The target is an exonuclease domain-containing protein, possibly a single domain of it: MNTIWCDTETTGLEPENSGAFEIALLFARNGKVECERVFHLNPLNETILYHEEAYQTHKVTEEEICSYPPAEVIVPNIAEFLHQAIHVFGDGEKLKFAGYRCNFDYRHLKALFARYNLNLDDYFSCQFDAMDMVKKAVKQNTVPFLANLKLGTVCKSLNIKLENAHTALADIKATRQLCVELYKKGVTL

The starting design is a 64-residue minibinder: MSREERMVRYARSSPLVRRAIRALGGDSPEVIRAFGRAQDRNPDKLASELPEEVQRELERERRR

Here is the predicted structure of the unmutated complex.
Amino acid sequence: MNTIWCDTETTGLEPENSGAFEIALLFARNGKVECERVFHLNPLNETILYHEEAYQTHKVTEEEICSYPPAEVIVPNIAEFLHQAIHVFGDGEKLKFAGYRCNFDYRHLKALFARYNLNLDDYFSCQFDAMDMVKKAVKQNTVPFLANLKLGTVCKSLNIKLENAHTALADIKATRQLCVELYKKGVTL
Amino acid sequence: MSREERMVRYARSSPLVRRAIRALGGDSPEVIRAFGRAQDRNPDKLASELPEEVQRELERERRR
């Protein structure tokens, strides 16, 4: 199935009061990356706020986020990228949404789309969570004991370099490589 | 279906792409094929970002 790998950086945990400001999308088909793009946007408004604890994760200030292009311009561009993935690069079928703890990113992107009268479910038919692959690998003793399931910890265990952690593009490339390495070790979902 | 054929369908079905095509003078087969080639050279770009690249493709074709 044709796959979008996604990662986001957000202003908080809950999509009803926070928003994604960096969204990386990577379209893969038949094991090959066909296209990729990073979108930066200002999601903030009267109800979508910058939560200070988010700074500890990504180190991006509210001021920097406010300098990004408005969400009302960028969200239609994201939708067009997905439409091109389906119809120009793909085969016309809905895509698989993949990532590390990917439902977090899906919930944020879906809420963002909904604010601009778009439905993310129009583009995707299922999810693939790379963390589930890692959990299976641990259960099968295919990887050593992990202190936690954070992406950085797993990448270190598998000797996958994760430079520029907490940039969305670096994270999805590392996540995709992680799944490739686990597949080589016989882990499948 | 070939990639060019998919690009033709996409160009005619997408309001954003149709708007870009009108800015280049219409949806002639020559312009639509140039969009396809421009997209192939720039897989990470949106169609709305391609008009300059499409004009280069059209000039390249007309020099032949």

The site centres on a target helix running through Pro76, Glu80, Phe81, His83, Gln84, His87, Val88 and Phe89. Beside it lie strand residues Arg29 and Glu34 to Arg37, and the loop from Gly90 to Gly92. The binder approaches with its first and third helices and with the loop leading into its fourth. All structures here are predictions, and each binding outcome is computed from the predicted interface rather than measured. Every step alters the best design so far, called the parent.

The first step, Gly36Val, changes a residue in the binder's third helix that has no consistent contact with the target. The variant ranks worse, and the prediction cannot place it on the target reliably. The contacts offer no explanation, though a branched side chain may crowd the binder's own fold.

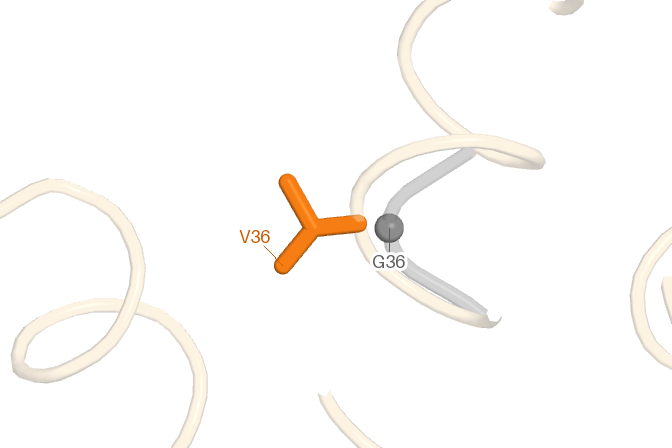
Gly36Val, with no target residue near enough to draw; in the close-ups the old side chain is gray, the new one orange and target residues blue. Throughout, dashed lines are the polar contacts of just the one model drawn; a bond that most other predictions lack is treated as absent in the text.

Pro43Ser alters a binder loop residue that rests against the target's Phe89. The replacement is predicted to be deleterious, and leaves the binding pose uncertain. Proline offers a nonpolar ring and restrains the backbone, and serine probably gives up both benefits.

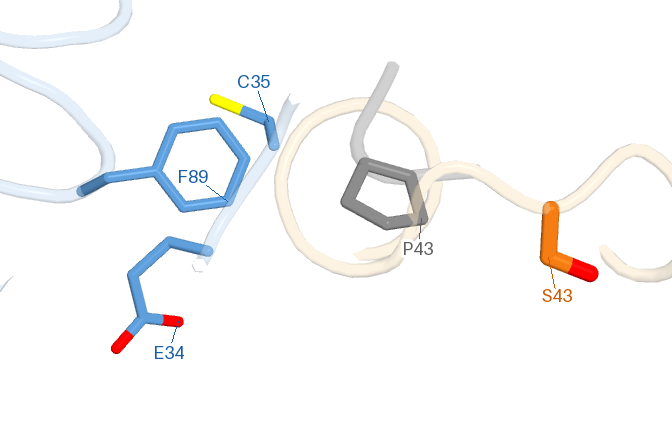
Pro43Ser, overlaid on the parent's pose, with target Glu34, Cys35 and Phe89.

Next door is Asp44Ser. The binder's aspartate lies against target Glu36 and hydrogen-bonds to its backbone, while its own backbone bonds to target Arg37. The change is predicted to be neutral, so the parent stays. Serine keeps both bonds but no longer packs against Glu36. Removing a negative charge beside a glutamate may help about as much as the lost packing costs.

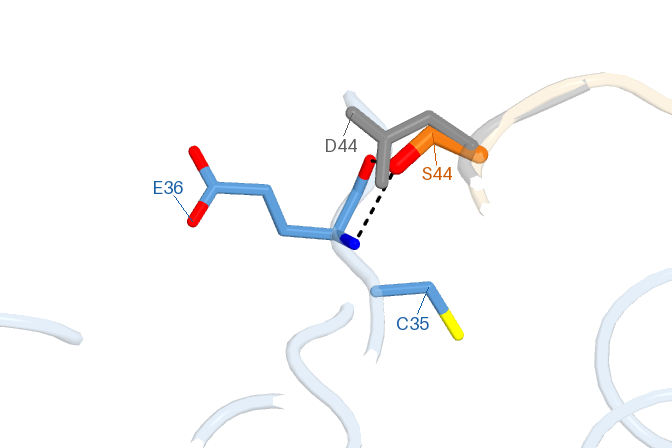
Asp44Ser beside target Cys35 and Glu36.

Leu46Phe enlarges a binder loop residue that nestles among target Arg37, Asn77, Glu80 and Phe81. It scores below the parent, with no dependable binding arrangement. The recess plausibly suits leucine's size and shape better than a broad, rigid ring.

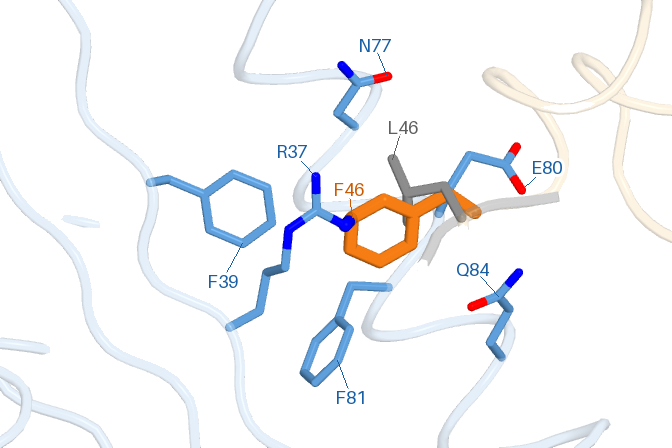
Leu46Phe among target Arg37, Phe39, Asn77, Glu80, Phe81 and Gln84.

In the binder's fourth helix, Glu49Val replaces the partner in a salt bridge with target Arg37. The variant comes out behind in the prediction, and its position on the target is unresolved. Valine cannot pair with arginine and is a poorer helix former, either of which could contribute.

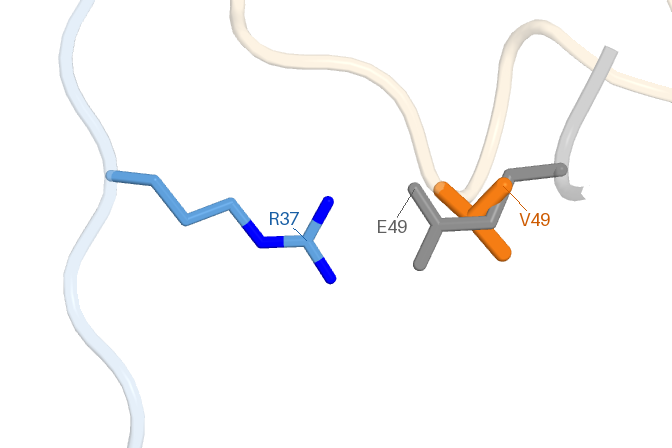
Glu49Val, overlaid on the parent's pose, with target Arg37.

Asp44Asn returns to the binder aspartate that touches target Glu36 and Arg37. The modelled interaction gets much stronger, and this variant becomes the parent. Asparagine retains both hydrogen bonds and the packing on Glu36. Elsewhere, binder Arg6 gains a bond to the backbone of target His87 and a contact with Asp91, and binder Val17 meets Glu80, while the backbone bond from binder Ala47 to Gln84 disappears. Since serine brought no gain, losing the charge seems insufficient by itself. Asparagine probably succeeds by shedding it while keeping aspartate's shape.

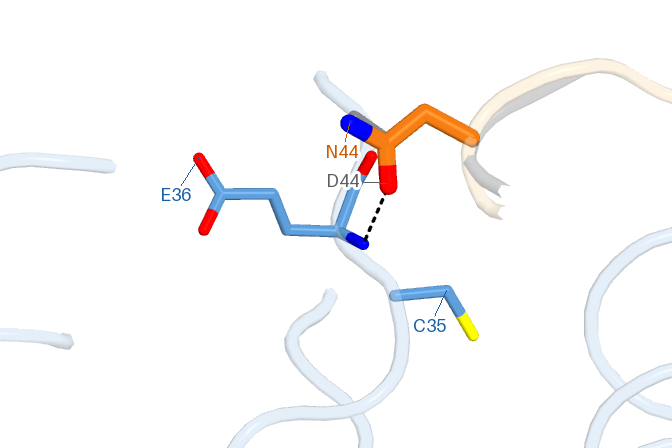
Asp44Asn beside target Cys35 and Glu36.

Gln39Leu lies in the binder's third helix, where the parent's glutamine contacts target Val88 and Phe89. It is predicted to be beneficial and is carried forward. Leucine sits against target Gln84 and Val88. Gln84 also gains hydrogen bonds to binder Tyr10 and the Ala47 backbone, and loses one to the Pro43 backbone. A nonpolar side chain likely makes a better cover for Val88 than an amide does.

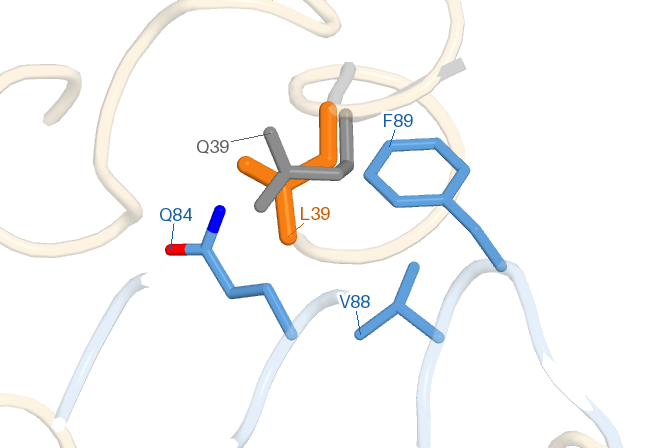
Gln39Leu with target Gln84, Val88 and Phe89.

Arg3Tyr changes a residue near the binder's amino terminus that only grazes target His87 and Val88. The variant ranks worse. Tyrosine just brushes Val88, and binder Arg6 stops packing against His87. The ring appears to add little, and may unsettle the neighbouring arginine, but such faint contacts leave the cause unclear.

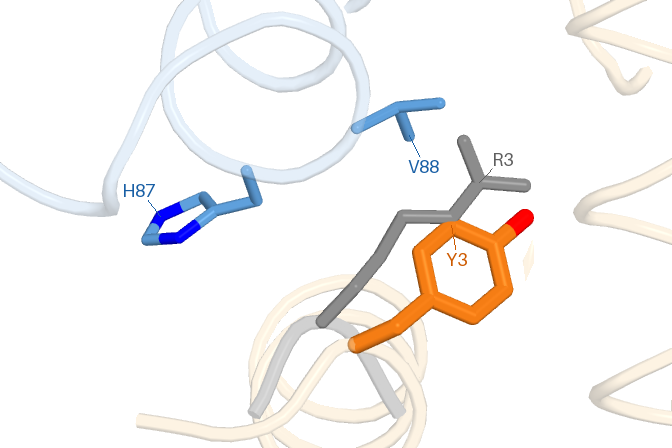
Arg3Tyr near target His87 and Val88.

Ser13Tyr puts a ring in the loop after the binder's first helix, where serine makes marginal contact with target His83. It scores level with the parent and is not kept. Tyrosine's contact with His83 is equally slight, although binder Arg3 picks up a hydrogen bond to the backbone of target Val88. The extra bulk seems to be accommodated without forming a useful surface.

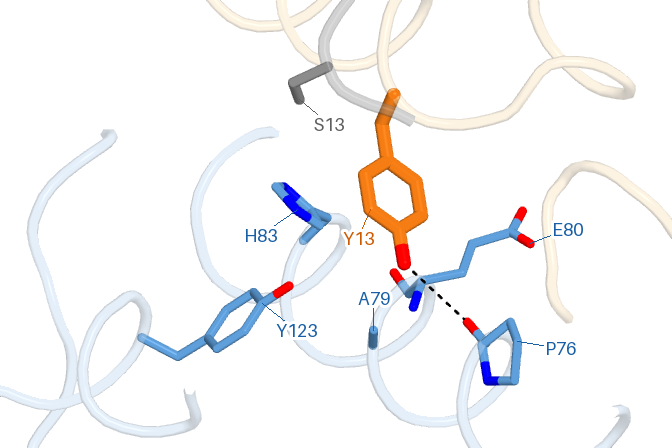
Ser13Tyr with target Pro76, Ala79, Glu80, His83 and Tyr123.

Tyr10Trp acts on a residue of the binder's first helix that lies across target His83, Gln84, His87 and Val88 and hydrogen-bonds to Gln84. The variant comes out ahead in the prediction and takes over as parent. Tryptophan covers the same residues without the hydrogen bond, and binder Arg6 now sits close to the similarly charged target Arg29. Broad aromatic coverage of this helix face appears to be worth more than tyrosine's hydroxyl.

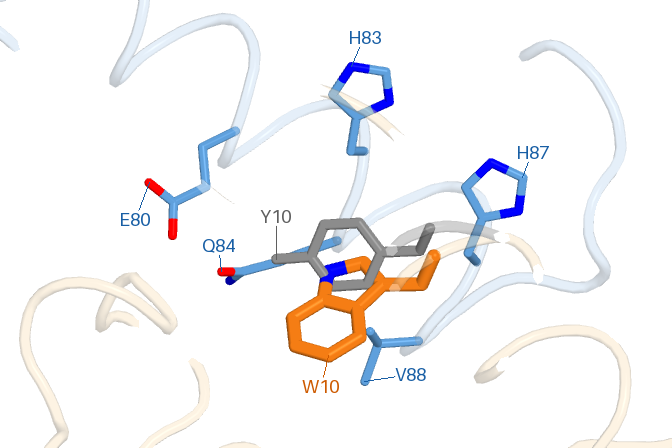
Tyr10Trp with target Glu80, His83, Gln84, His87 and Val88.

Leu39Lys introduces a charge where the binder's leucine meets target Gln84 and Val88. The modelled interaction gets much weaker. Lysine hydrogen-bonds to Gln84 and touches Phe89, but leaves Val88. Binder Arg6 loses its bond to the His87 backbone and moves away from Arg29, and binder Leu16 parts from target Pro76. With both glutamine and lysine behind leucine, this position seems to call for nonpolar packing, for which a new hydrogen bond is poor compensation.

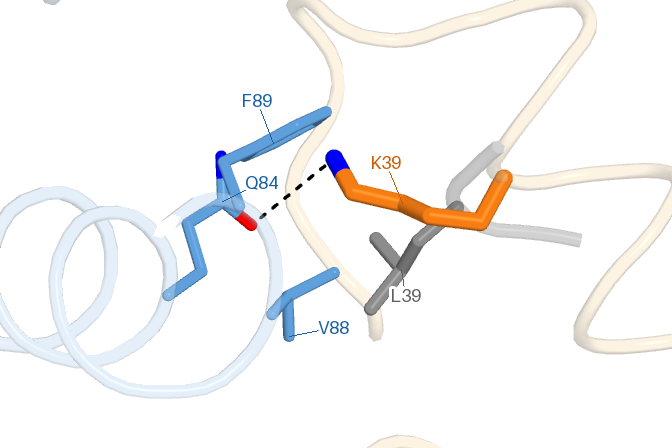
Leu39Lys with target Gln84, Val88 and Phe89.

Asn44Asp restores the original residue where the binder's asparagine packs on target Glu36 and bonds with the backbone there and with Arg37. It scores far below the parent. Only the bond from its own backbone to Arg37 survives. Binder Leu46 also loses contact with Arg37, and binder Arg6 is no longer near Arg29. This supports the idea that a carboxylate fits poorly beside Glu36, even with Leu39 and Trp10 in place.

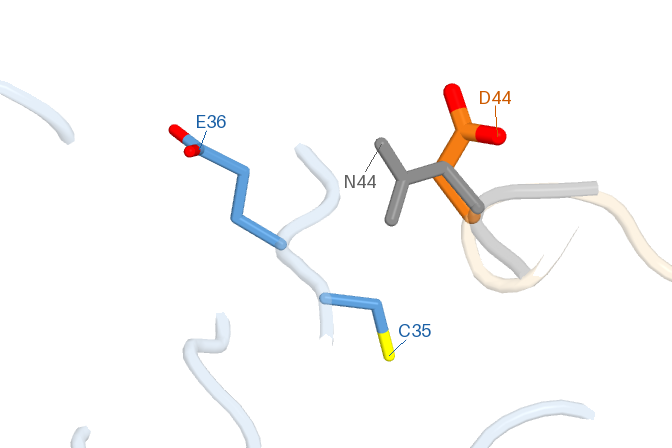
Asn44Asp beside target Cys35 and Glu36.

Leu46Lys changes the binder leucine held between target Arg37, Asn77, Glu80 and Phe81. It is predicted to be strongly deleterious, and no trustworthy pose emerges. Although Glu80 could offer a charge partner, lysine would probably be partly buried near Phe81 and Arg37. Together with the phenylalanine result, this suggests that the recess selects for both nonpolar character and shape.

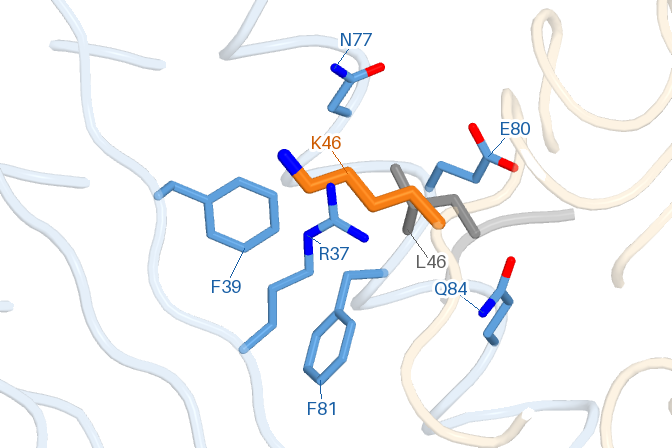
Leu46Lys, overlaid on the parent's pose, among target Arg37, Phe39, Asn77, Glu80, Phe81 and Gln84.

Pro43Leu exchanges the binder proline on target Phe89 for another nonpolar residue. The variant ranks far worse and cannot be docked with confidence. As both serine and leucine fall short, hydrophobicity alone seems inadequate. Proline's ring likely shapes the loop that presents binder Asn44 and Leu46.

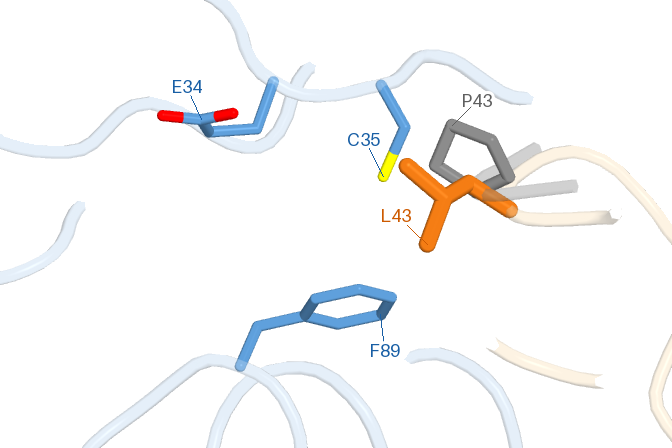
Pro43Leu with target Glu34, Cys35 and Phe89.

Arg6Phe replaces a first-helix arginine that bonds to the backbones of target His87 and Gly90, packs on Gly90 and Asp91, and lies near Arg29. The variant falls far behind in the prediction, with its placement on the target in doubt. Phenylalanine removes the possible repulsion from Arg29 but cannot donate hydrogen bonds. Arginine's hold on the backbone at the end of the target helix probably outweighs that repulsion.

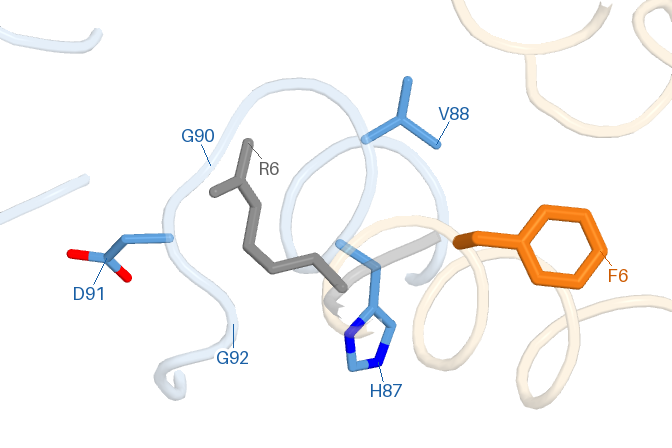
Arg6Phe, overlaid on the parent's pose, with target His87, Val88, Gly90, Asp91 and Gly92.

The best design carries Asp44Asn, Gln39Leu and Tyr10Trp, and ranks far better than the start, with a confidently predicted interface: MSREERMVRWARSSPLVRRAIRALGGDSPEVIRAFGRALDRNPNKLASELPEEVQRELERERRR

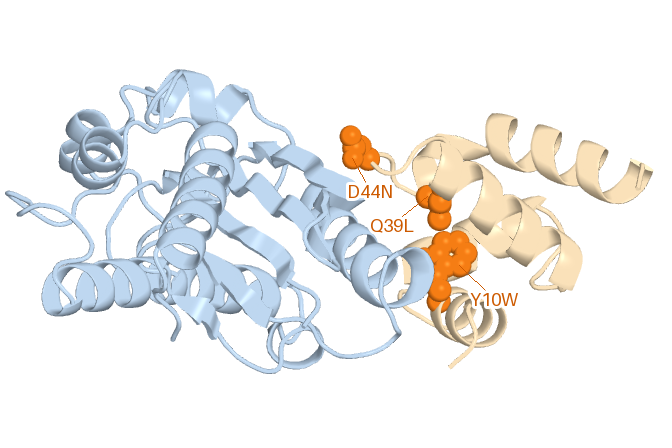
The final complex, with the target pale blue, the binder pale orange and the side chains that differ from the start as orange spheres.

Against this target, the predictions favor nonpolar coverage of the helix, secured by polar contacts on either side. Binder position 10 does best with a large aromatic spanning target His83, Gln84, His87 and Val88, and position 39 with leucine against Gln84 and Val88. In the binder's loop, they favor proline at 43 on target Phe89, a neutral amide at 44 against Glu36, and leucine at 46 in the recess by Phe81. Binder Glu49 paired with target Arg37, and binder Arg6 bonded to the backbone of target His87 and Gly90, are both worth keeping.

The predictions argue against a negative charge at binder position 44, lysine at 39 or 46, phenylalanine at 6 or 46, and valine in place of Gly36 or Glu49. At the margins of the interface, tyrosine brings no predicted gain at position 13 and a loss at position 3, so added bulk seems useful only where the target offers a surface to receive it.